# Fitting a minibinder to the helical face of an Abi-like protein

The surface this binder covers is a long helical face of an Abi-like protein from Helcococcus kunzii. A strip of leucines and aromatic rings runs down its middle, with charged side chains along the edges. The binder is a 92-residue miniprotein that meets it with its second, third and fourth helices and nearby loops.

Target sequence, possibly one domain of the protein: MELKEPLNFDKQINRLKEHKLRIDDPDYAKSILKEINYYRFTGYALEFRKNKCDSNFIDNTNFNMIYDIYRFDEDLRLLLLEYLLKIEIYYRTQIS

Starting binder: MKNKEIFEKAKEEIKEELKDYPDEVKDEAIEFVEEVLEMADKYLKGIDAVKVVERTLERQAKRFEKDAGSDEAKALLDVAKVLIKLLKKENQ

The two are predicted to dock like this:
């Protein structure tokens, strides 16, 4: 079967490696980038860059660490919404 | 693990920070903090959880502050600030 890269997944992996991100399982990493988008992933990577002007990651940073931050951020947003609703329902009960 | 110690300190500070709120709001805020700490344990093992939690809470708080001008959003934002303060203190 002929496989053509659909718009840069292999290039995305290579760019991350060029900036010194450790990627132990590139096929898994590509599956994650297909799910969450390269630019969203790199937005969560900012904590692991050496500084704001340096695209290189700090030593021992790996792909899964950044993905874990993405999942934490996503679940935290849902948790915040849940508790906002709980508190809002309480206020409506007290007013009504 | 320090989550139990942080949680107990957070309960005391939440009661003071939210002293003008109803008791039920304080109870929900305490549960929120407990779940944030459990979530950090779940996802952030092996990384600097304090910086991640701080940055993530600040980012989400800024988002909710812009979109929600309600007392509910302010209460949770105040609780987030309490948690961040405690996490910084325990890491020093």
């Amino acid at each position: 079967m002929e496989l053509k890269e659909p718009l840069n997944f292999d290039k995305q992996i290579n760019r991350l490696k060029e900036h010194k991100l450790r990627i132990d399982d590139p096929d898994y990493a590509k599956s994650i980038l297909k799910e969450i988008n390269y630019y969203r992933f790199t937005g969560y990577a900012l904590e692991f860059r050496k500084n704001k002007c340096d695209s290189n990651f700090i030593d021992n940073t790996n792909f899964n660490m950044i993905y874990d931050i993405y999942r934490f951020d996503e679940d935290l947003r849902l948790l915040l919404l849940e508790y906002l609703l709980k508190i809002e329902i309480y206020y409506r009960t007290q007013i009504s | 693990m320090k989550n139990k110690e942080i949680f107990e300190k957070a309960k005391e500070e939440i009661k003071e920070e939210l002293k003008d709120y109803p008791d039920e709001v304080k109870d929900e805020a305490i549960e929120f903090v407990e779940e944030v700490l459990e979530m950090a344990d779940k996802y952030l093992k092996g990384i600097d959880a304090v910086k991640v939690v701080e940055r993530t809470l600040e980012r989400q708080a800024k988002r909710f502050e812009k979109d929600a001008g309600s007392d509910e959003a302010k209460a949770l934002l105040d609780v987030a600030k309490v948690l961040i303060k405690l996490l910084k203190k325990e890491n020093q």

Every structure here, and every gain, loss or tie in binding, is computed rather than measured. Each round applies one or more swaps to the incumbent, the best design so far. Swaps are always in the binder.

1. Should I47L+Q60S be considered a gain-of-binding variant? The binder's loop residue I47 rests on target M65, while Q60 in helix 3 hydrogen-bonds to target D73 and lies against R77 and L80. No, the predicted effect is neutral, and the starting design stays. L47 adds target F48, but the short serine hardly reaches the glutamine's partners. A gain may offset a loss, or neither change may matter much.

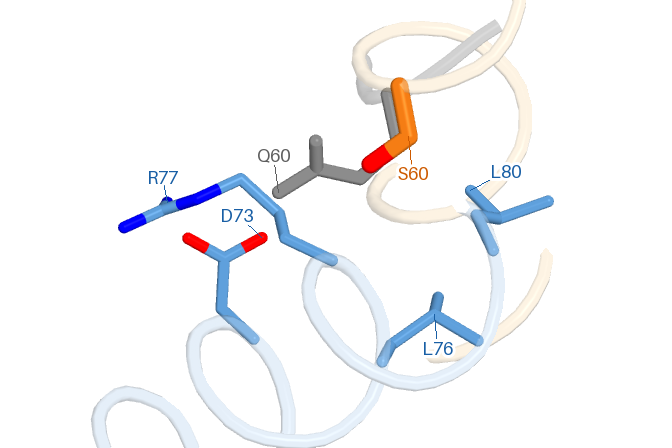
Q60S beside target D73, L76, R77 and L80, with the old side chain gray, the new one orange and target residues blue. Here and below, any dashes link polar atoms that lie close in one sampled model; only those that persist from model to model count as bonds in the text.

2. Does L44R+L57V raise predicted binding? Loop residue L44 covers target I69 and F72, and L57 in helix 3 touches target L76. It doesn't; binding is computed to be flat, and neither swap is kept. R44 finds no lasting partner on the target, and V57 shifts to target L80. Binder A40 now meets target F72, which may make up for the missing loop leucine.

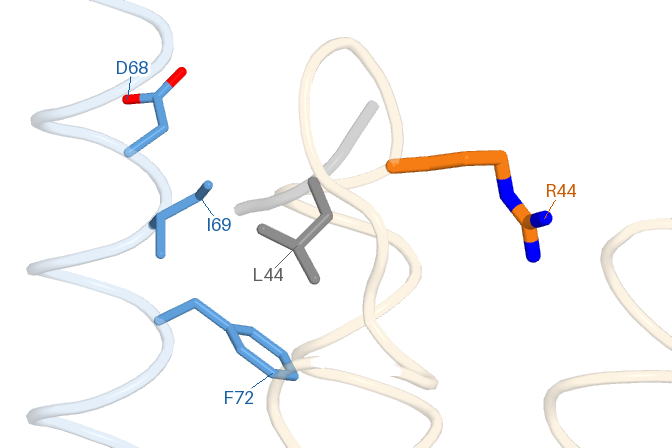
L44R with target D68, I69 and F72.

3. Is the F32N+I47L variant predicted to be the better binder? F32 in helix 2 spans target L76, L79, L80 and Y83, and I47 touches target M65. No, it is predicted comparable, so the incumbent stands. N32 retains only target L79 and Y83, while L47 adds target F48 and I69. Better loop packing may balance the loss of a large hydrophobic ring.

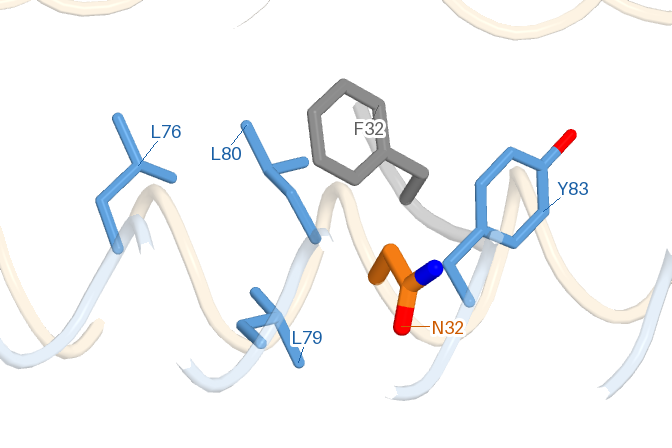
F32N with target L76, L79, L80 and Y83.

4. Is modelled binding worse or better with E24L+D71Y? E24 in helix 2 lies against target Y90 and hydrogen-bonds to it, while D71 in helix 4 only grazes target Y91. Neither; it is about unchanged, and the pair is dropped. L24 keeps the contact without the hydrogen bond, and Y71 settles against target Y91. Extra hydrophobic surface at this end seems to offer little net benefit.

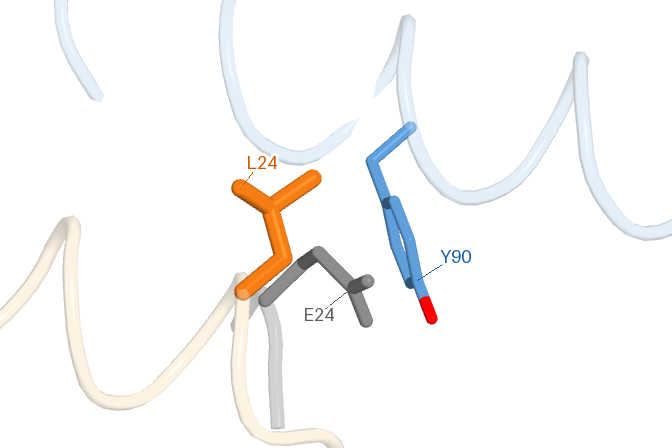
E24L next to target Y90.

5. Should T56Y count as a gain-of-binding swap? T56 sits in helix 3 against target F72, D73 and L76. Yes, it gains predicted binding and becomes the incumbent. The tyrosine gives up target L76, keeps F72 and D73, and extends to Y44, E47 and I69, hydrogen-bonding to E47. This lone swap earns the credit, probably because its ring bridges to surface that threonine cannot reach, and its hydroxyl suits the acidic edge.

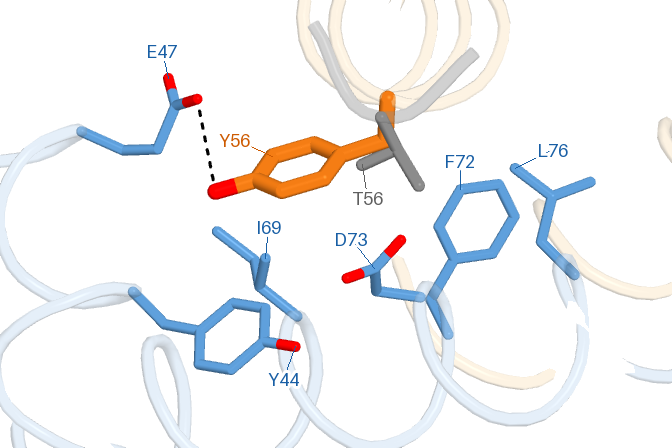
T56Y among target Y44, E47, I69, F72, D73 and L76.

6. Does M39K+Y43V raise binding? In helix 2, M39 nestles among target F72, D75, L76 and L79, while Y43 touches target R71, F72 and D75 and hydrogen-bonds to D75. It doesn't; predicted binding falls sharply, and the pair is discarded. K39 loses both target leucines, and V43 touches target D68 and F72 without the hydrogen bond. Placing a charge on the hydrophobic strip is a plausible cause, though the valine may share the blame.

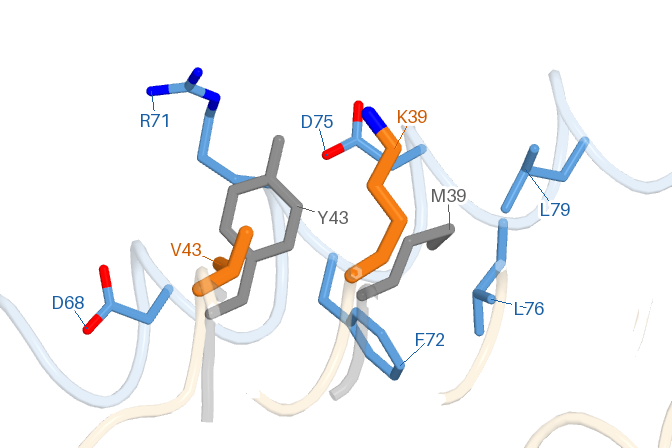
M39K+Y43V with target D68, R71, F72, D75, L76 and L79.

7. Is F32M+Y43E predicted to bind better? F32 now rests on target L79, L80 and Y83, and Y43 lies by target R71 and F72, bonded to D75. No, it is predicted comparable and is not kept. M32 holds target L80 and Y83, while E43 loses the hydrogen bond and brings its negative charge close to target D75. That looks unfavorable, but new packing by binder V36, A40 and L57 may compensate.

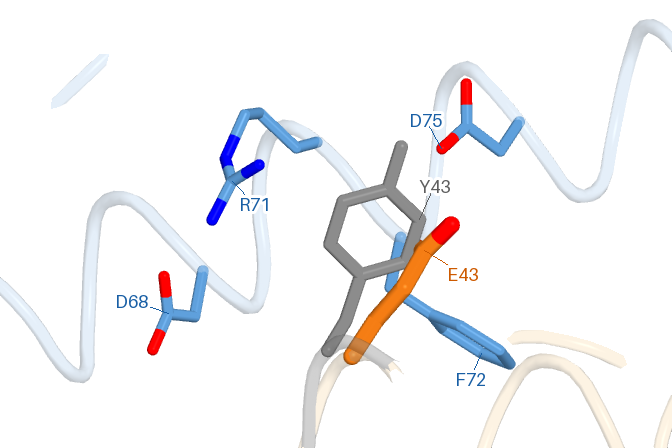
Y43E with target D68, R71, F72 and D75.

8. Is computed binding worse or better with E35M? E35 in helix 2 touches target L79, hydrogen-bonds to Y83 and sits near the like charge of E82. Neither; it is essentially unchanged, and E35 stays. Methionine touches only target L79. Relief from charge repulsion may roughly cancel the loss of the hydrogen bond and the tyrosine contact.

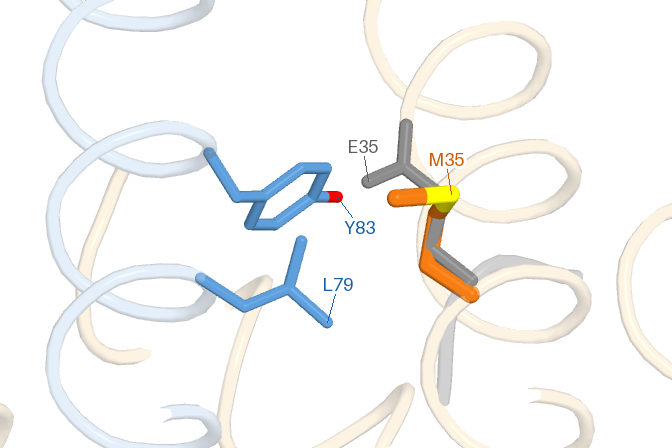
E35M beside target L79 and Y83.

9. Should V36I be considered a gain-of-binding variant? V36 in helix 2 leans on target L76. No, the prediction is neutral, and valine remains. Isoleucine meets the same leucine and finds no further partner, so there appears to be room for its extra carbon but little reward.

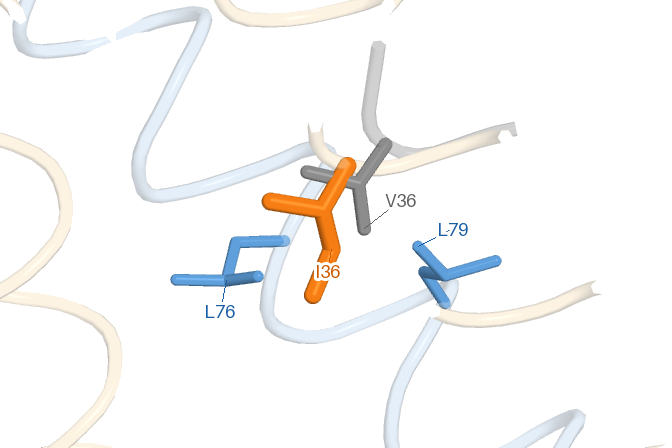
V36I beside target L76 and L79.

10. Does M39W raise binding? The binder's M39 fits among target F72, D75, L76 and L79. It doesn't; it greatly lowers predicted binding and is rejected. Tryptophan keeps all of these but L76, while binder Y43 loses its packing against target D75, and binder Y56 comes off target F72. The rigid double ring probably disturbs a site that flexible methionine can mold itself to. Being hydrophobic is evidently not enough here.

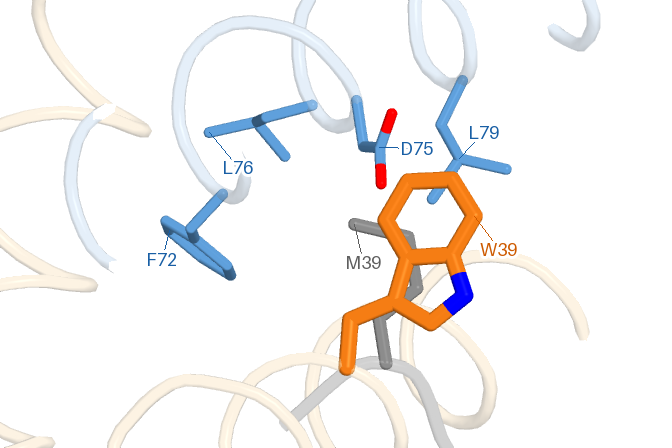
M39W among target F72, D75, L76 and L79.

11. Is the V53W variant predicted to be the better binder? V53 in helix 3 sits against target F72. No, it is predicted far worse, and the incumbent holds. Tryptophan still touches only F72, but binder V52 loses that ring and binder Y56 loses its hydrogen bond to target E47. The likely problem is bulk, which displaces neighbors without reaching any new partner.

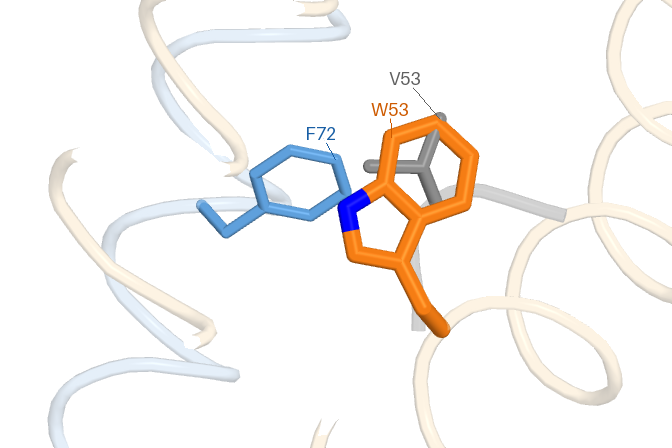
V53W next to target F72.

12. Is predicted binding worse or better with E35K+Y43H? E35 touches target L79 and hydrogen-bonds to Y83, while binder Y43 lies on target R71 and F72 and bonds to D75. Neither; it is about level, and the pair is set aside. K35 touches only target L79, and H43 preserves most of the tyrosine's role, hydrogen bond included. Binder Y56 again loses its bond to target E47, suggesting that this loss alone does not explain round 11.

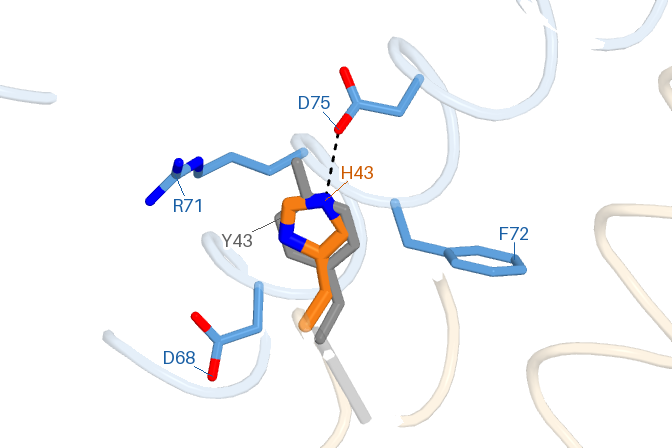
Y43H with target D68, R71, F72 and D75.

13. Should V52I+E72P count as a gain-of-binding variant? V52 in helix 3 touches target I69 and F72, and the binder's E72, early in helix 4, currently touches target Y91. Yes, it gains predicted binding, and both swaps join T56Y in the incumbent. I52 trades target F72 for E47, while P72 lies against target I87, E88 and Y91. Proline often suits a helix's first turn and may seat this end more snugly, but neither swap is tested alone.

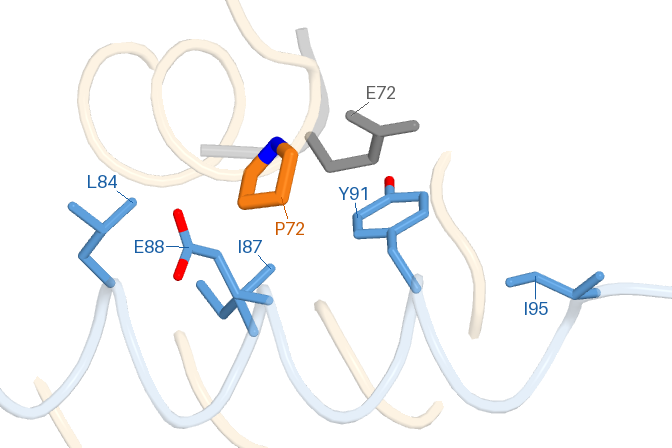
E72P with target L84, I87, E88, Y91 and I95.

14. Does E28L+E31T raise binding? In helix 2, E28 lies along target Y83, K86 and I87, and E31 touches target Y83. It doesn't; modelled binding is flat, and both glutamates stay. L28 and T31 keep the same partners, which suggests that these positions contribute more through packing than through charge.

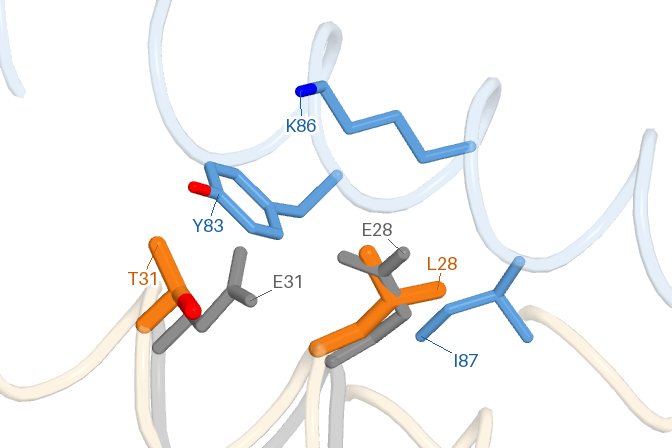
E28L+E31T with target Y83, K86 and I87.

15. Is V36A+D71P predicted to bind better? Binder V36 rests on target L76, and binder D71 now rests on target Y91. No, it is predicted far worse and is discarded. A36 only brushes target F72, L76 and L79, while P71 keeps target Y91. Alanine may leave a hollow in the middle of the interface, or a second proline beside binder P72 may strain the start of helix 4.

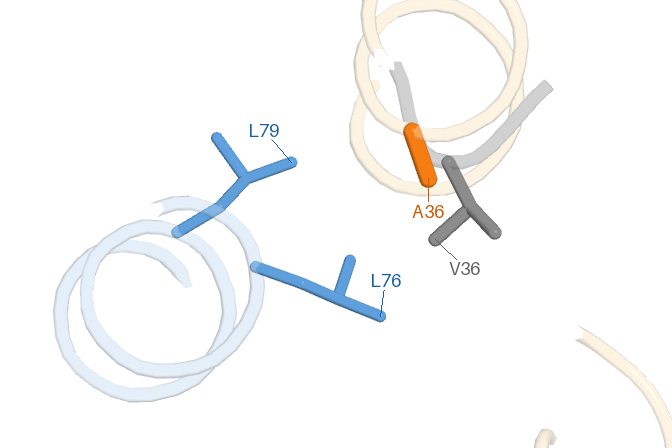
V36A beside target L76 and L79.

16. Is binding worse or better with P22S+V25Y? Loop residue P22 touches target Y90, and V25 in helix 2 tucks among target I87, Y90 and Y91. Worse, by prediction, so neither is kept. S22 makes no persistent contact, Y25 retains only target I87, and binder E28 slips off target K86 and I87. The compact nonpolar originals probably fit the target's paired tyrosines better.

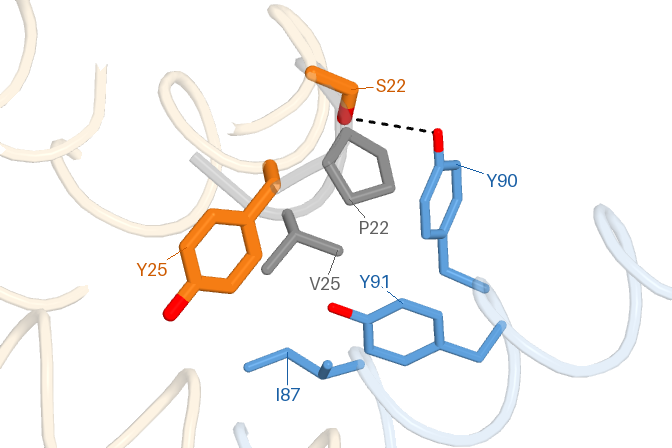
P22S+V25Y with target I87, Y90 and Y91.

17. Should E28G+F32Y be considered a gain-of-binding variant? E28 lines target Y83, K86 and I87, and F32 covers target L79, L80 and Y83. No, it loses a great deal of predicted binding and is dropped. Y32 keeps the same partners, but G28 scarcely reaches target Y83. Glycine removes packing and may loosen helix 2. Earlier tolerance of swaps at binder position 32 points toward the glycine, although burying a new hydroxyl could also be costly.

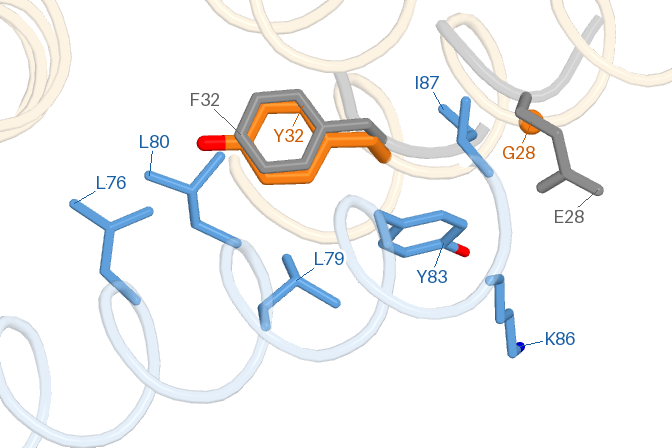
E28G+F32Y with target L76, L79, L80, Y83, K86 and I87.

18. Does E35I+L44R raise binding? E35 touches target L79 and hydrogen-bonds to Y83, while binder L44 covers target I69 and F72. It doesn't; predicted binding drops steeply, and the incumbent stays. I35 keeps both partners without the hydrogen bond, and R44 has no stable hold on the target. The contacts don't explain so large a drop, since L44R and other swaps at position 35 appear in neutral rounds. Isoleucine's branched shape or the changed incumbent may matter.

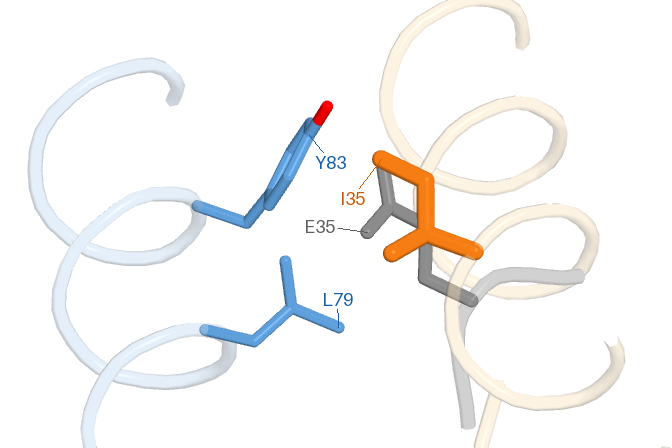
E35I beside target L79 and Y83.

The best design overall is the incumbent from round 13, carrying V52I+T56Y+E72P. It is predicted to bind far better than the starting design, and its interface is modelled with confidence.

Final binder: MKNKEIFEKAKEEIKEELKDYPDEVKDEAIEFVEEVLEMADKYLKGIDAVKIVERYLERQAKRFEKDAGSDPAKALLDVAKVLIKLLKKENQ

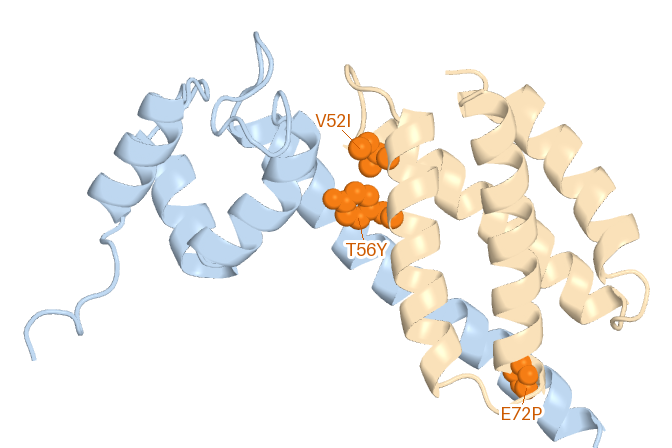
The whole final complex, with the target pale blue, the binder pale orange and the side chains changed by V52I+T56Y+E72P as orange spheres.

The predictions favor a binder that covers the target's hydrophobic strip, from I69 and F72 through L76, L79 and L80 to Y83, with closely fitted side chains. At the center, that means a flexible methionine at binder position 39, a small valine at 53, and valine or isoleucine at 36. The clearest gain comes from tyrosine at 56, which reaches outward to target Y44 and E47. Isoleucine at binder position 52 and proline at 72 help as a pair, and the compact P22 and V25 appear to suit the patch around target Y90.

Binder positions 24, 28, 31, 32, 35 and 43 accept some quite different side chains, mostly tested in pairs, with no predicted gain. The plainest thing to avoid is tryptophan at 39 or 53. Paired swaps also counsel against lysine at 39, alanine at 36, glycine at 28, tyrosine at 25, and isoleucine at 35 together with arginine at 44, though individual blame is uncertain. Overall, the predictions favor preserving the snug center and adding contact at its edges.